Mutating an antibody against a DUF2283 protein

Our target is a DUF2283 domain-containing protein from Chryseobacterium, possibly just one domain of it: MKVFDYQNQDGKFIFISKDFPKSIEEKEVNLPKSIVIDYEIKHNATTHELHIKESRNGNILVYDVTNLSHNTLQKLIEDIKKSIRMNNFYLHKHFIPVS

Our starting antibody Fv, numbered sequentially along each chain, is: VH: EVQLVQSGPELKKPGASVKVSCKASGYTFTFFDINWVRQAPGQGLEWMGWIDTNTGEPTYADDFKGRFVFSLDTSVSTAYLQISSLKAEDTAVYYCERIFPDSNWGQGTLVTVSS VL: DIQVTQSPSSLSASVGDRVTITCITSTDVYSNVNWYQQKPGKVPKLLISGAKYRQPGVPSRFSGSGSGTDFTLTISSLQPEDVATYYCLQNKYDTRTFGQGTKVEIK

Predicted complex (target, then binder):
Amino acid sequence: MKVFDYQNQDGKFIFISKDFPKSIEEKEVNLPKSIVIDYEIKHNATTHELHIKESRNGNILVYDVTNLSHNTLQKLIEDIKKSIRMNNFYLHKHFIPVS
Amino acid sequence: EVQLVQSGPELKKPGASVKVSCKASGYTFTFFDINWVRQAPGQGLEWMGWIDTNTGEPTYADDFKGRFVFSLDTSVSTAYLQISSLKAEDTAVYYCERIFPDSNWGQGTLVTVSS
Amino acid sequence: DIQVTQSPSSLSASVGDRVTITCITSTDVYSNVNWYQQKPGKVPKLLISGAKYRQPGVPSRFSGSGSGTDFTLTISSLQPEDVATYYCLQNKYDTRTFGQGTKVEIK
């Protein structure tokens, strides 16, 4: 899924997506902040992929972020890092046992 | 200790309905999804789908869209699988699984459909 | 749905042999592959998650590799207690599909 913009809303990330060039229609794709527990950026020759680990099933969600500007991508990464820190603290303290 | 405890075996006639329960303990039930898996006698594993234990929203694999219904009772940390209009080919062991953060399986529920 | 083809369907090997089981997906699943072991009469057990991450308590002779569409489970030195059917599962976000299984027996 190709991402062209992102919005930081209370409780969720909103990705603005298009199936360009097949369609110019914008679609909103929501990612709840509370389920984001890890991330990785993978670079290949032509694309940059954001890999998100979610906490409900342990799946890896993949977003093509090649079309985000450098500044927008950096802001997105910082917002993701904040959510991961909050989620890991919260899960560790209240819901996942520790030794 | 995390445990998923399923209801006991069922013997049913074609056309009847069955409801299998999967009671979770040892963790916060609404934080992790419950997956359902079928294994017919002598056959491999088939993924049936999952239910979001927070919202109650089910997701079904294509072959299980129809007579198969996932549901919850979060007050007792229990997931349910209901199968209507039972057929002989529904004879199988049905498992529930919490796959994340660690994989935990229920013990399985044998449903036998015979005339 | 994503198709998952597992090979071989069965194999027979001697104790100490290296065993390789492959799993091919019809589309890119990144690293979203799990490997399960099911011994006769037992519930399935997760061995490997995320294509390569061994679960706690799983012997080091089990290893997983691959990404994209081609995945491998390797048993470096087959032991008698490894007699089981092995399944790969692709678990890319909105779908899950088991391979048909590989039955491993001792000669």

Every structure and binding outcome here is a prediction from a modelled interface, not a measurement.

We begin with heavy-chain tryptophan 50 to leucine, threonine 53 to lysine and phenylalanine 100 to glycine. One would expect this mutant to bind far more weakly than the current lead, our starting antibody. Phe100, in the third heavy-chain loop, rests against the target's Ile37, Ser55, Asn57 and Gly58, while Thr53 hydrogen-bonds to target Arg56 and Trp50 grazes target Asn57. The mutant has no reliable pose. Glycine plausibly leaves a hole, but any of the three could contribute.

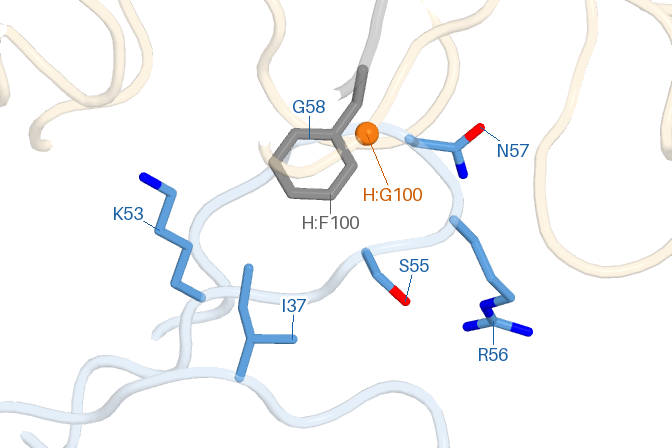
Heavy-chain phenylalanine 100 to glycine near target Ile37 and Ser55 to Gly58, with the old side chain gray, the new orange and the target blue. These views use one predicted model apiece and draw its polar contacts as dashes; some don't hold up in repeat predictions, and the text doesn't count them.

Next come heavy-chain phenylalanine 31 to tyrosine and phenylalanine 100 to tryptophan, and the result is a much looser predicted binder than the current lead. Phe31 lies against the target's Tyr90 and Phe95. Both replacements stay aromatic, yet no convincing complex emerges, so an added hydroxyl or a larger ring may be hard to accommodate.

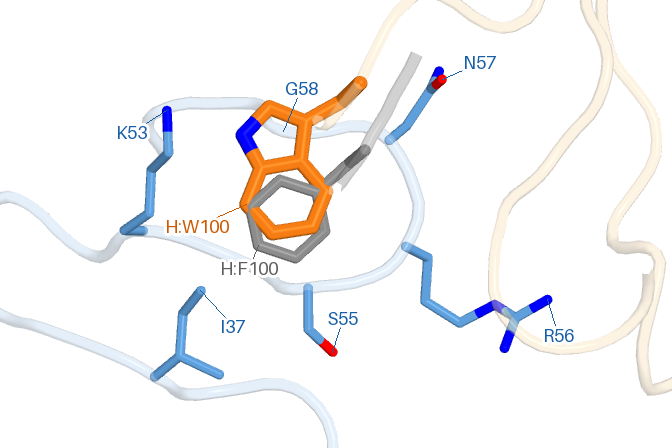
Heavy-chain phenylalanine 100 to tryptophan, with target Ile37, Lys53 and Ser55 to Gly58.

Heavy-chain phenylalanine 32 to methionine with aspartate 33 to serine produces looser predicted binding than the current lead. In the first heavy-chain loop, Phe32 only brushes the target's Ser55 and Arg56, while Asp33 holds that arginine through a salt bridge and a backbone hydrogen bond. The mutant's placement is uncertain, and we cannot separate the two effects.

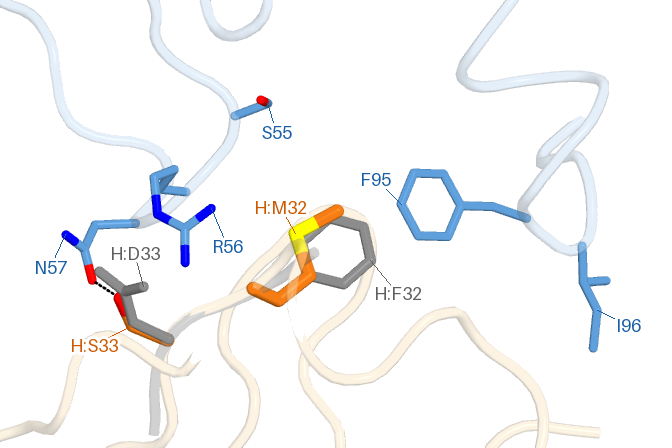
Heavy-chain phenylalanine 32 to methionine and aspartate 33 to serine, near target Ser55, Arg56 and Asn57.

Grafting light-chain arginine 54 to leucine and arginine 96 to phenylalanine onto the current lead improves its predicted grip, and we keep both. Neither residue at 54 steadily touches the target. At 96, in the third light-chain loop, arginine leans on target Asn57 and hydrogen-bonds to Asn59; phenylalanine packs against both. Light-chain Tyr30 meanwhile loses touch with target His51. A flat ring may cover these amides without the cost of burying a charge, though the gain belongs to the pair.

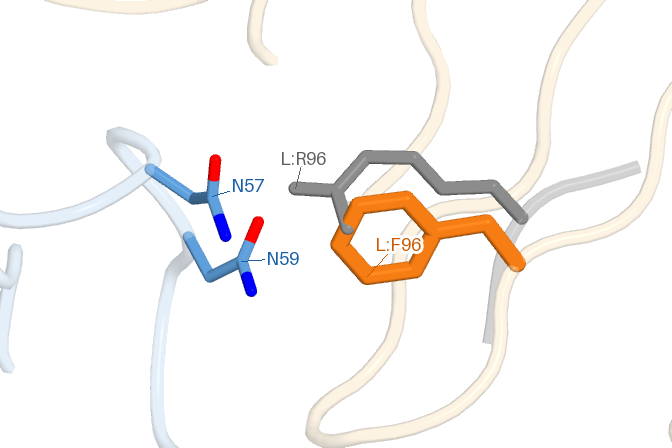
Light-chain arginine 96 to phenylalanine, with target Asn57 and Asn59.

With heavy-chain proline 101 to arginine alone, we would expect far weaker binding than from the current lead. Pro101 sits against the target's Ile96, and the mutant finds no dependable pose. Proline may be shaping the loop that presents its neighbor Phe100.

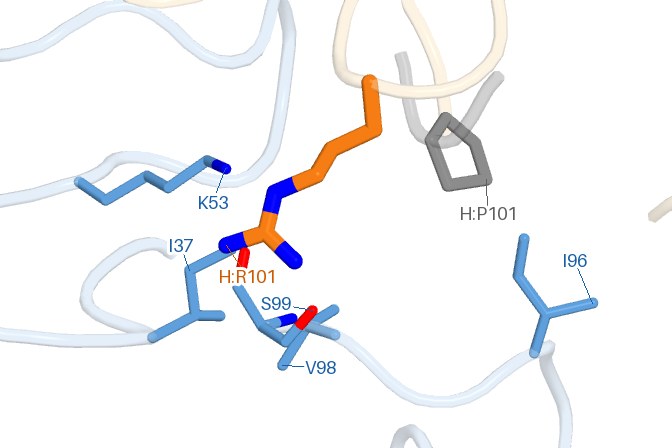
Heavy-chain proline 101 to arginine, overlaid on the earlier pose, near target Ile96 and Val98.

Now take heavy-chain phenylalanine 32 to tyrosine and phenylalanine 100 to methionine, plus light-chain tyrosine 30 to lysine. This is a much looser predicted binder. In the current lead, Phe32 meets target Phe95, Tyr30 meets target Val62, and Phe100 also reaches target Lys53. The mutant cannot be placed with confidence; perhaps flexible chains substitute poorly for those last two rings.

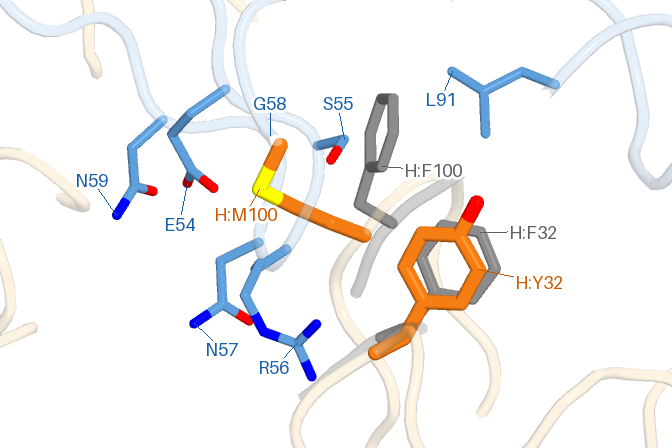
Heavy-chain phenylalanine 100 to methionine and phenylalanine 32 to tyrosine, overlaid on the earlier pose, near target Glu54 to Asn59.

Combining heavy-chain phenylalanine 32 to tryptophan and aspartate 33 to glutamate with light-chain tyrosine 30 to tryptophan produces far looser predicted binding. Asp33 now hydrogen-bonds to target Asn57 as well as holding Arg56, and glutamate keeps its charge. But all three side chains grow, so crowding could explain why no clear pose appears.

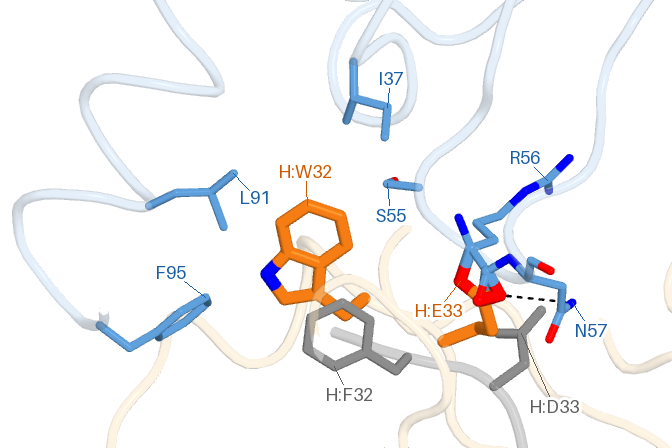
Heavy-chain aspartate 33 to glutamate and phenylalanine 32 to tryptophan, near target Arg56, Asn57 and Phe95.

Adding heavy-chain aspartate 33 to leucine, asparagine 35 to methionine and light-chain tyrosine 30 to tryptophan to the current lead greatly loosens its predicted grip. Asp33 and Asn35 both hydrogen-bond to the target's Asn57, a job these greasy replacements are unsuited to. That is a reasonable suspect, although the pose is unresolved and the tryptophan may also matter.

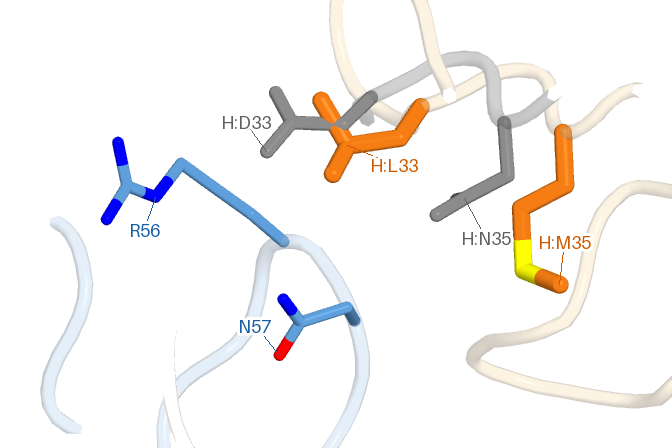
Heavy-chain aspartate 33 to leucine and asparagine 35 to methionine, with target Arg56 and Asn57.

Consider heavy-chain phenylalanine 32 to isoleucine, with light-chain tyrosine 30 to valine and tyrosine 93 to valine. One would expect much weaker binding than from the current lead. These rings touch the target's Phe95, Val62 and Leu61, respectively. Shorter, branched side chains may fall short of those partners, but we have no trustworthy pose to check.

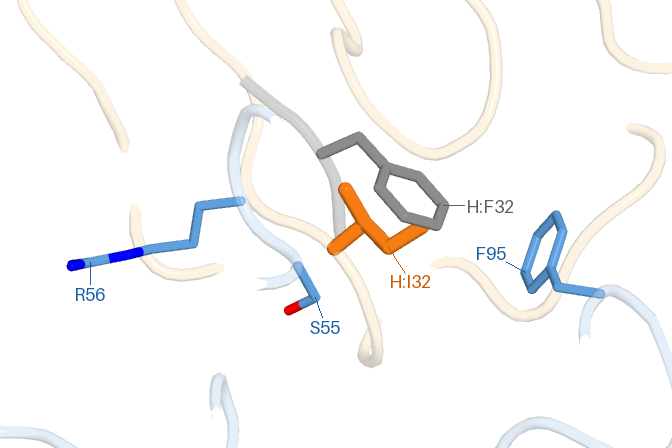
Heavy-chain phenylalanine 32 to isoleucine, with target Ser55, Arg56 and Phe95.

Here we evaluate heavy-chain isoleucine 99 to valine and phenylalanine 100 to histidine, plus light-chain asparagine 32 to histidine, and get a far looser predicted binder. Ile99 hardly contacts the target, whereas light-chain Asn32 hydrogen-bonds to the backbone of target Ile60. No firm pose results. Histidine could disturb that bond, or be too polar to replace Phe100.

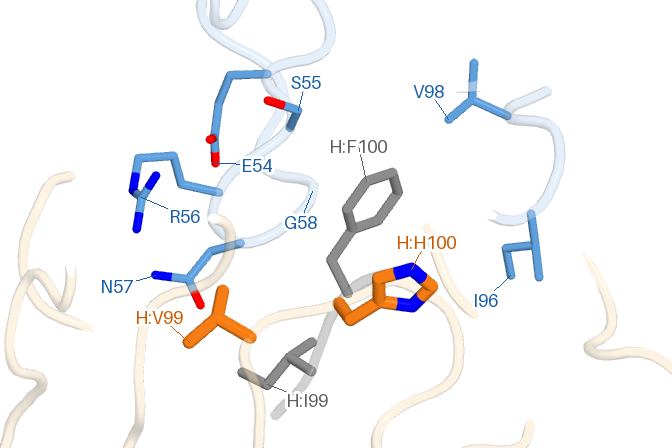
Heavy-chain phenylalanine 100 to histidine and isoleucine 99 to valine, overlaid on the earlier pose, near target Glu54 to Gly58.

Light-chain serine 31 to isoleucine with phenylalanine 96 to aspartate produces much looser predicted binding than the current lead. Ser31 just skims target Lys42 and Ile60, while Phe96 covers target Asn57 and Asn59. The complex is not reliably modelled, but a short, charged aspartate would presumably offer less cover than either phenylalanine or arginine.

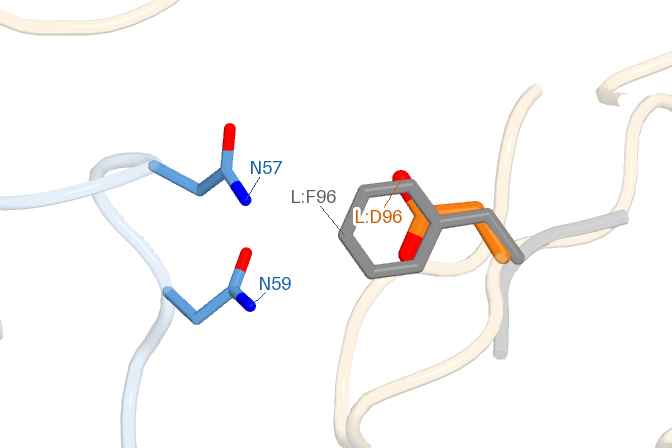
Light-chain phenylalanine 96 to aspartate, overlaid on the earlier pose, with target Asn57 and Asn59.

Grafting on heavy-chain phenylalanine 31 to tyrosine, asparagine 54 to lysine and phenylalanine 100 to tryptophan sharply loosens the predicted grip. Asn54 lies at the fringe of target Arg56, where lysine would bring like charges together. Still, the two aromatic swaps fared as badly without it, and again no credible pose is found.

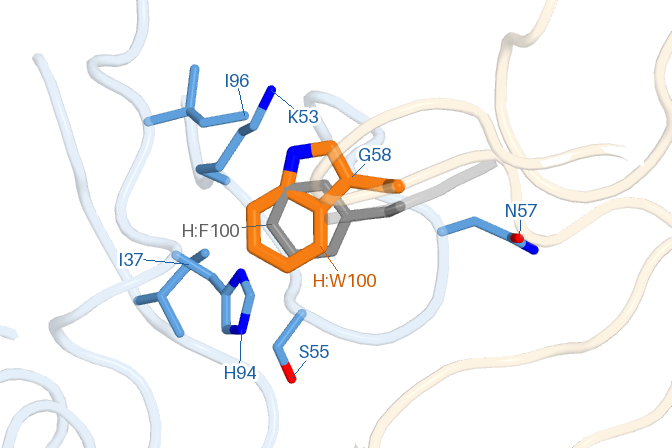
Heavy-chain phenylalanine 100 to tryptophan, near target Ile37, Lys53, Ser55, Asn57 and Gly58.

Now take heavy-chain aspartate 33 to serine by itself. One would expect this mutant to bind more tightly than the current lead, which it replaces. Serine gives up the salt bridge, keeps the backbone pairing with target Arg56 and the bond to Asn57, and adds a hydrogen bond to the Arg56 backbone. Heavy-chain residues 30, 31 and 53 lose their bonds to that arginine, but new packing joins heavy-chain Phe31 to target His94, heavy-chain Trp50 to Arg56, and light-chain Asn91 to target Asn59.

A small hydroxyl seems to let the target loop nestle in. The earlier setback with this serine may therefore reflect the accompanying methionine, although the light chain has also changed since then.

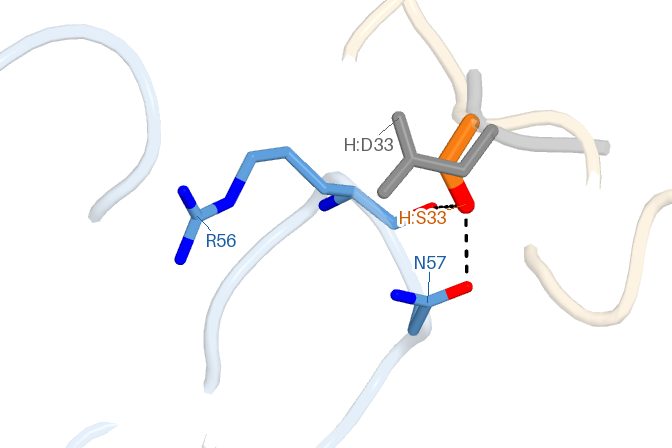
Heavy-chain aspartate 33 to serine, with target Arg56 and Asn57.

With heavy-chain asparagine 35 to threonine, we get a looser predicted binder than the current lead. Asparagine hydrogen-bonds to target Asn57; threonine makes no lasting contact, probably because it is too short. Heavy-chain Ile99 moves against Asn57, but light-chain Asn91 loses its packing with target Asn59.

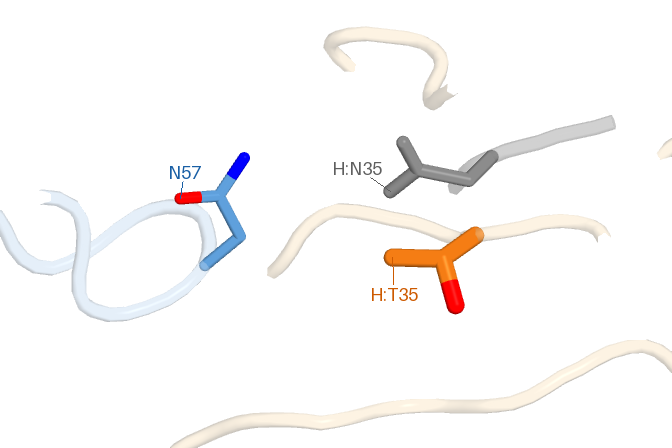
Heavy-chain asparagine 35 to threonine, with target Asn57.

Heavy-chain threonine 28 to proline and aspartate 102 to proline, together with light-chain tyrosine 93 to asparagine, produce tighter predicted binding, and all three join the current lead. Pro28 settles against target His94, which threonine only grazed. Position 102 has no steady contact either way. Asn93 keeps the backbone hydrogen bond to target Asn59 but gives up tyrosine's packing against Leu61, and heavy-chain Phe32 gains contact with target Ser55. The prolines may stiffen their loops, but no single mutation can take the credit.

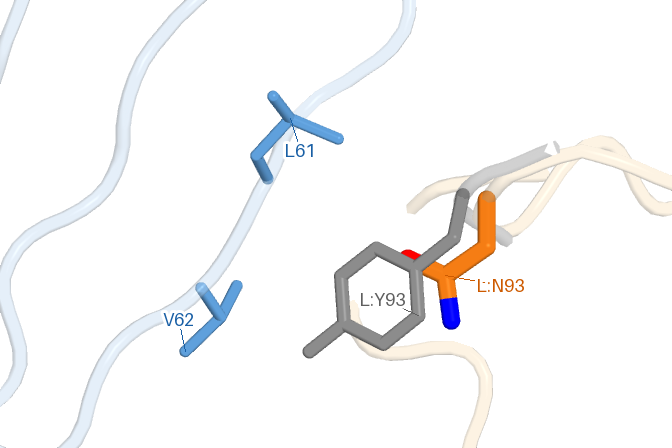
Light-chain tyrosine 93 to asparagine, with target Leu61 and Val62.

Putting heavy-chain proline 101 to valine into the current lead loosens its predicted grip. Neither residue steadily touches the target here. Yet heavy-chain Phe100 loses target Lys53 and Asn57, and heavy-chain Phe31 loses His94, while heavy-chain Ile99 picks up Asn57. Taken with the arginine mutant, this suggests that proline works by holding the loop in shape.

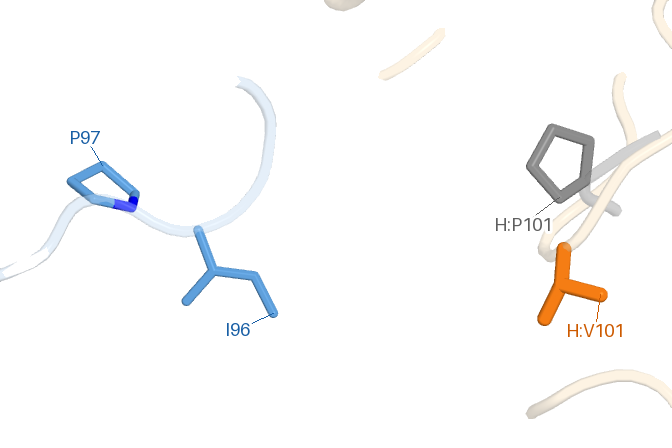
Heavy-chain proline 101 to valine, with target Ile96 and Pro97.

With heavy-chain serine 33 to histidine and light-chain asparagine 91 to glycine, one would expect far weaker binding than from the current lead. Histidine packs against target Arg56 and Asn57 and keeps the backbone pairing, but loses serine's other hydrogen bonds. Glycine retains only the backbone bond to target Asn59. Heavy-chain Phe31, Trp50 and Phe100 each lose some packing too. Both mutations remove polar contacts, so either could be costly.

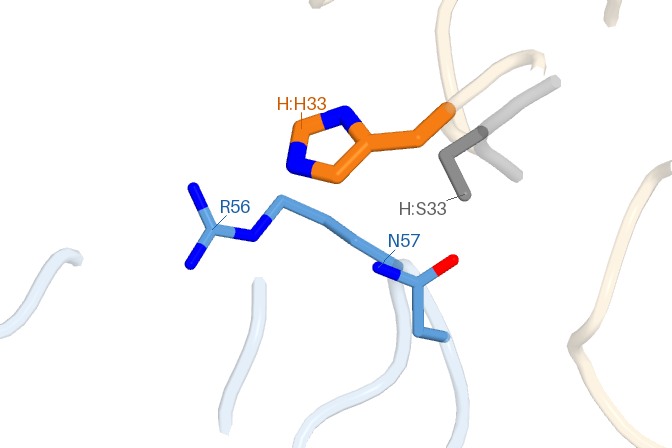
Heavy-chain serine 33 to histidine, with target Arg56 and Asn57.

We turn to heavy-chain proline 28 to serine and phenylalanine 100 to leucine, plus light-chain asparagine 32 to glutamine. The result is a much looser predicted binder than the current lead, with no well-defined pose. Contacts with the target's His94, its patch around Ile37 and its Ile60 backbone are all at stake, and we cannot say which matters most.

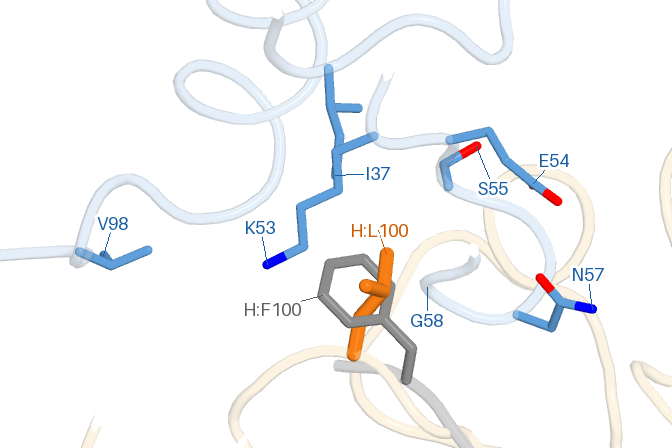
Heavy-chain phenylalanine 100 to leucine, near target Ile37, Lys53, Ser55, Asn57 and Gly58.

So our best design carries heavy-chain Pro28, Ser33 and Pro102 with light-chain Leu54, Asn93 and Phe96. It is predicted to bind far better than the start, with moderate confidence in the modelled interface: VH: EVQLVQSGPELKKPGASVKVSCKASGYPFTFFSINWVRQAPGQGLEWMGWIDTNTGEPTYADDFKGRFVFSLDTSVSTAYLQISSLKAEDTAVYYCERIFPPSNWGQGTLVTVSS VL: DIQVTQSPSSLSASVGDRVTITCITSTDVYSNVNWYQQKPGKVPKLLISGAKYLQPGVPSRFSGSGSGTDFTLTISSLQPEDVATYYCLQNKNDTFTFGQGTKVEIK

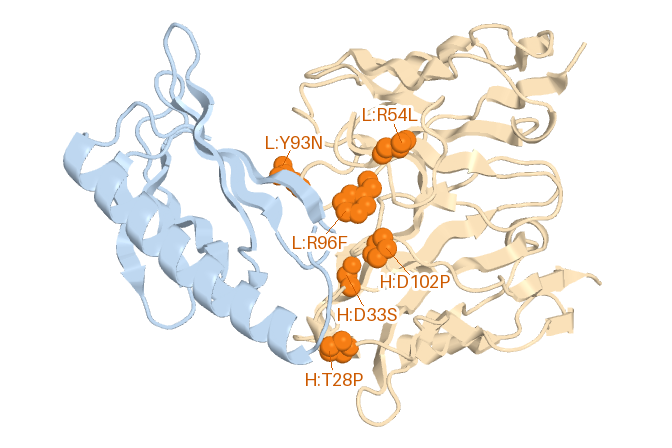
The final complex, with the target pale blue, the binder pale orange and the mutated side chains as orange spheres.

What does this target want? The predictions favor a close polar fit around its Ser55–Asn57 loop and the following strand. That means a small hydrogen-bonding serine at heavy-chain 33, asparagine at heavy-chain 35 to reach target Asn57, and heavy-chain Trp50 and Asp52 against target Arg56, the latter forming a salt bridge. Light-chain Asn91 and the backbone of light-chain 93 hydrogen-bond to target Asn59, and light-chain Asn32 to the backbone of target Ile60.

Around that core, they favor rings: heavy-chain Phe100 across target Ile37, Lys53 and the loop, light-chain Phe96 over Asn57 and Asn59, light-chain Tyr30 on Val62, and heavy-chain Phe31 and Pro28 on the helix bearing His94. They argue against replacing heavy-chain Pro101 or shortening Asn35. They also discourage bulk at heavy-chain 33, aspartate at light-chain 96, and changes to heavy-chain Phe32 or Phe100, although those were only tried alongside other mutations.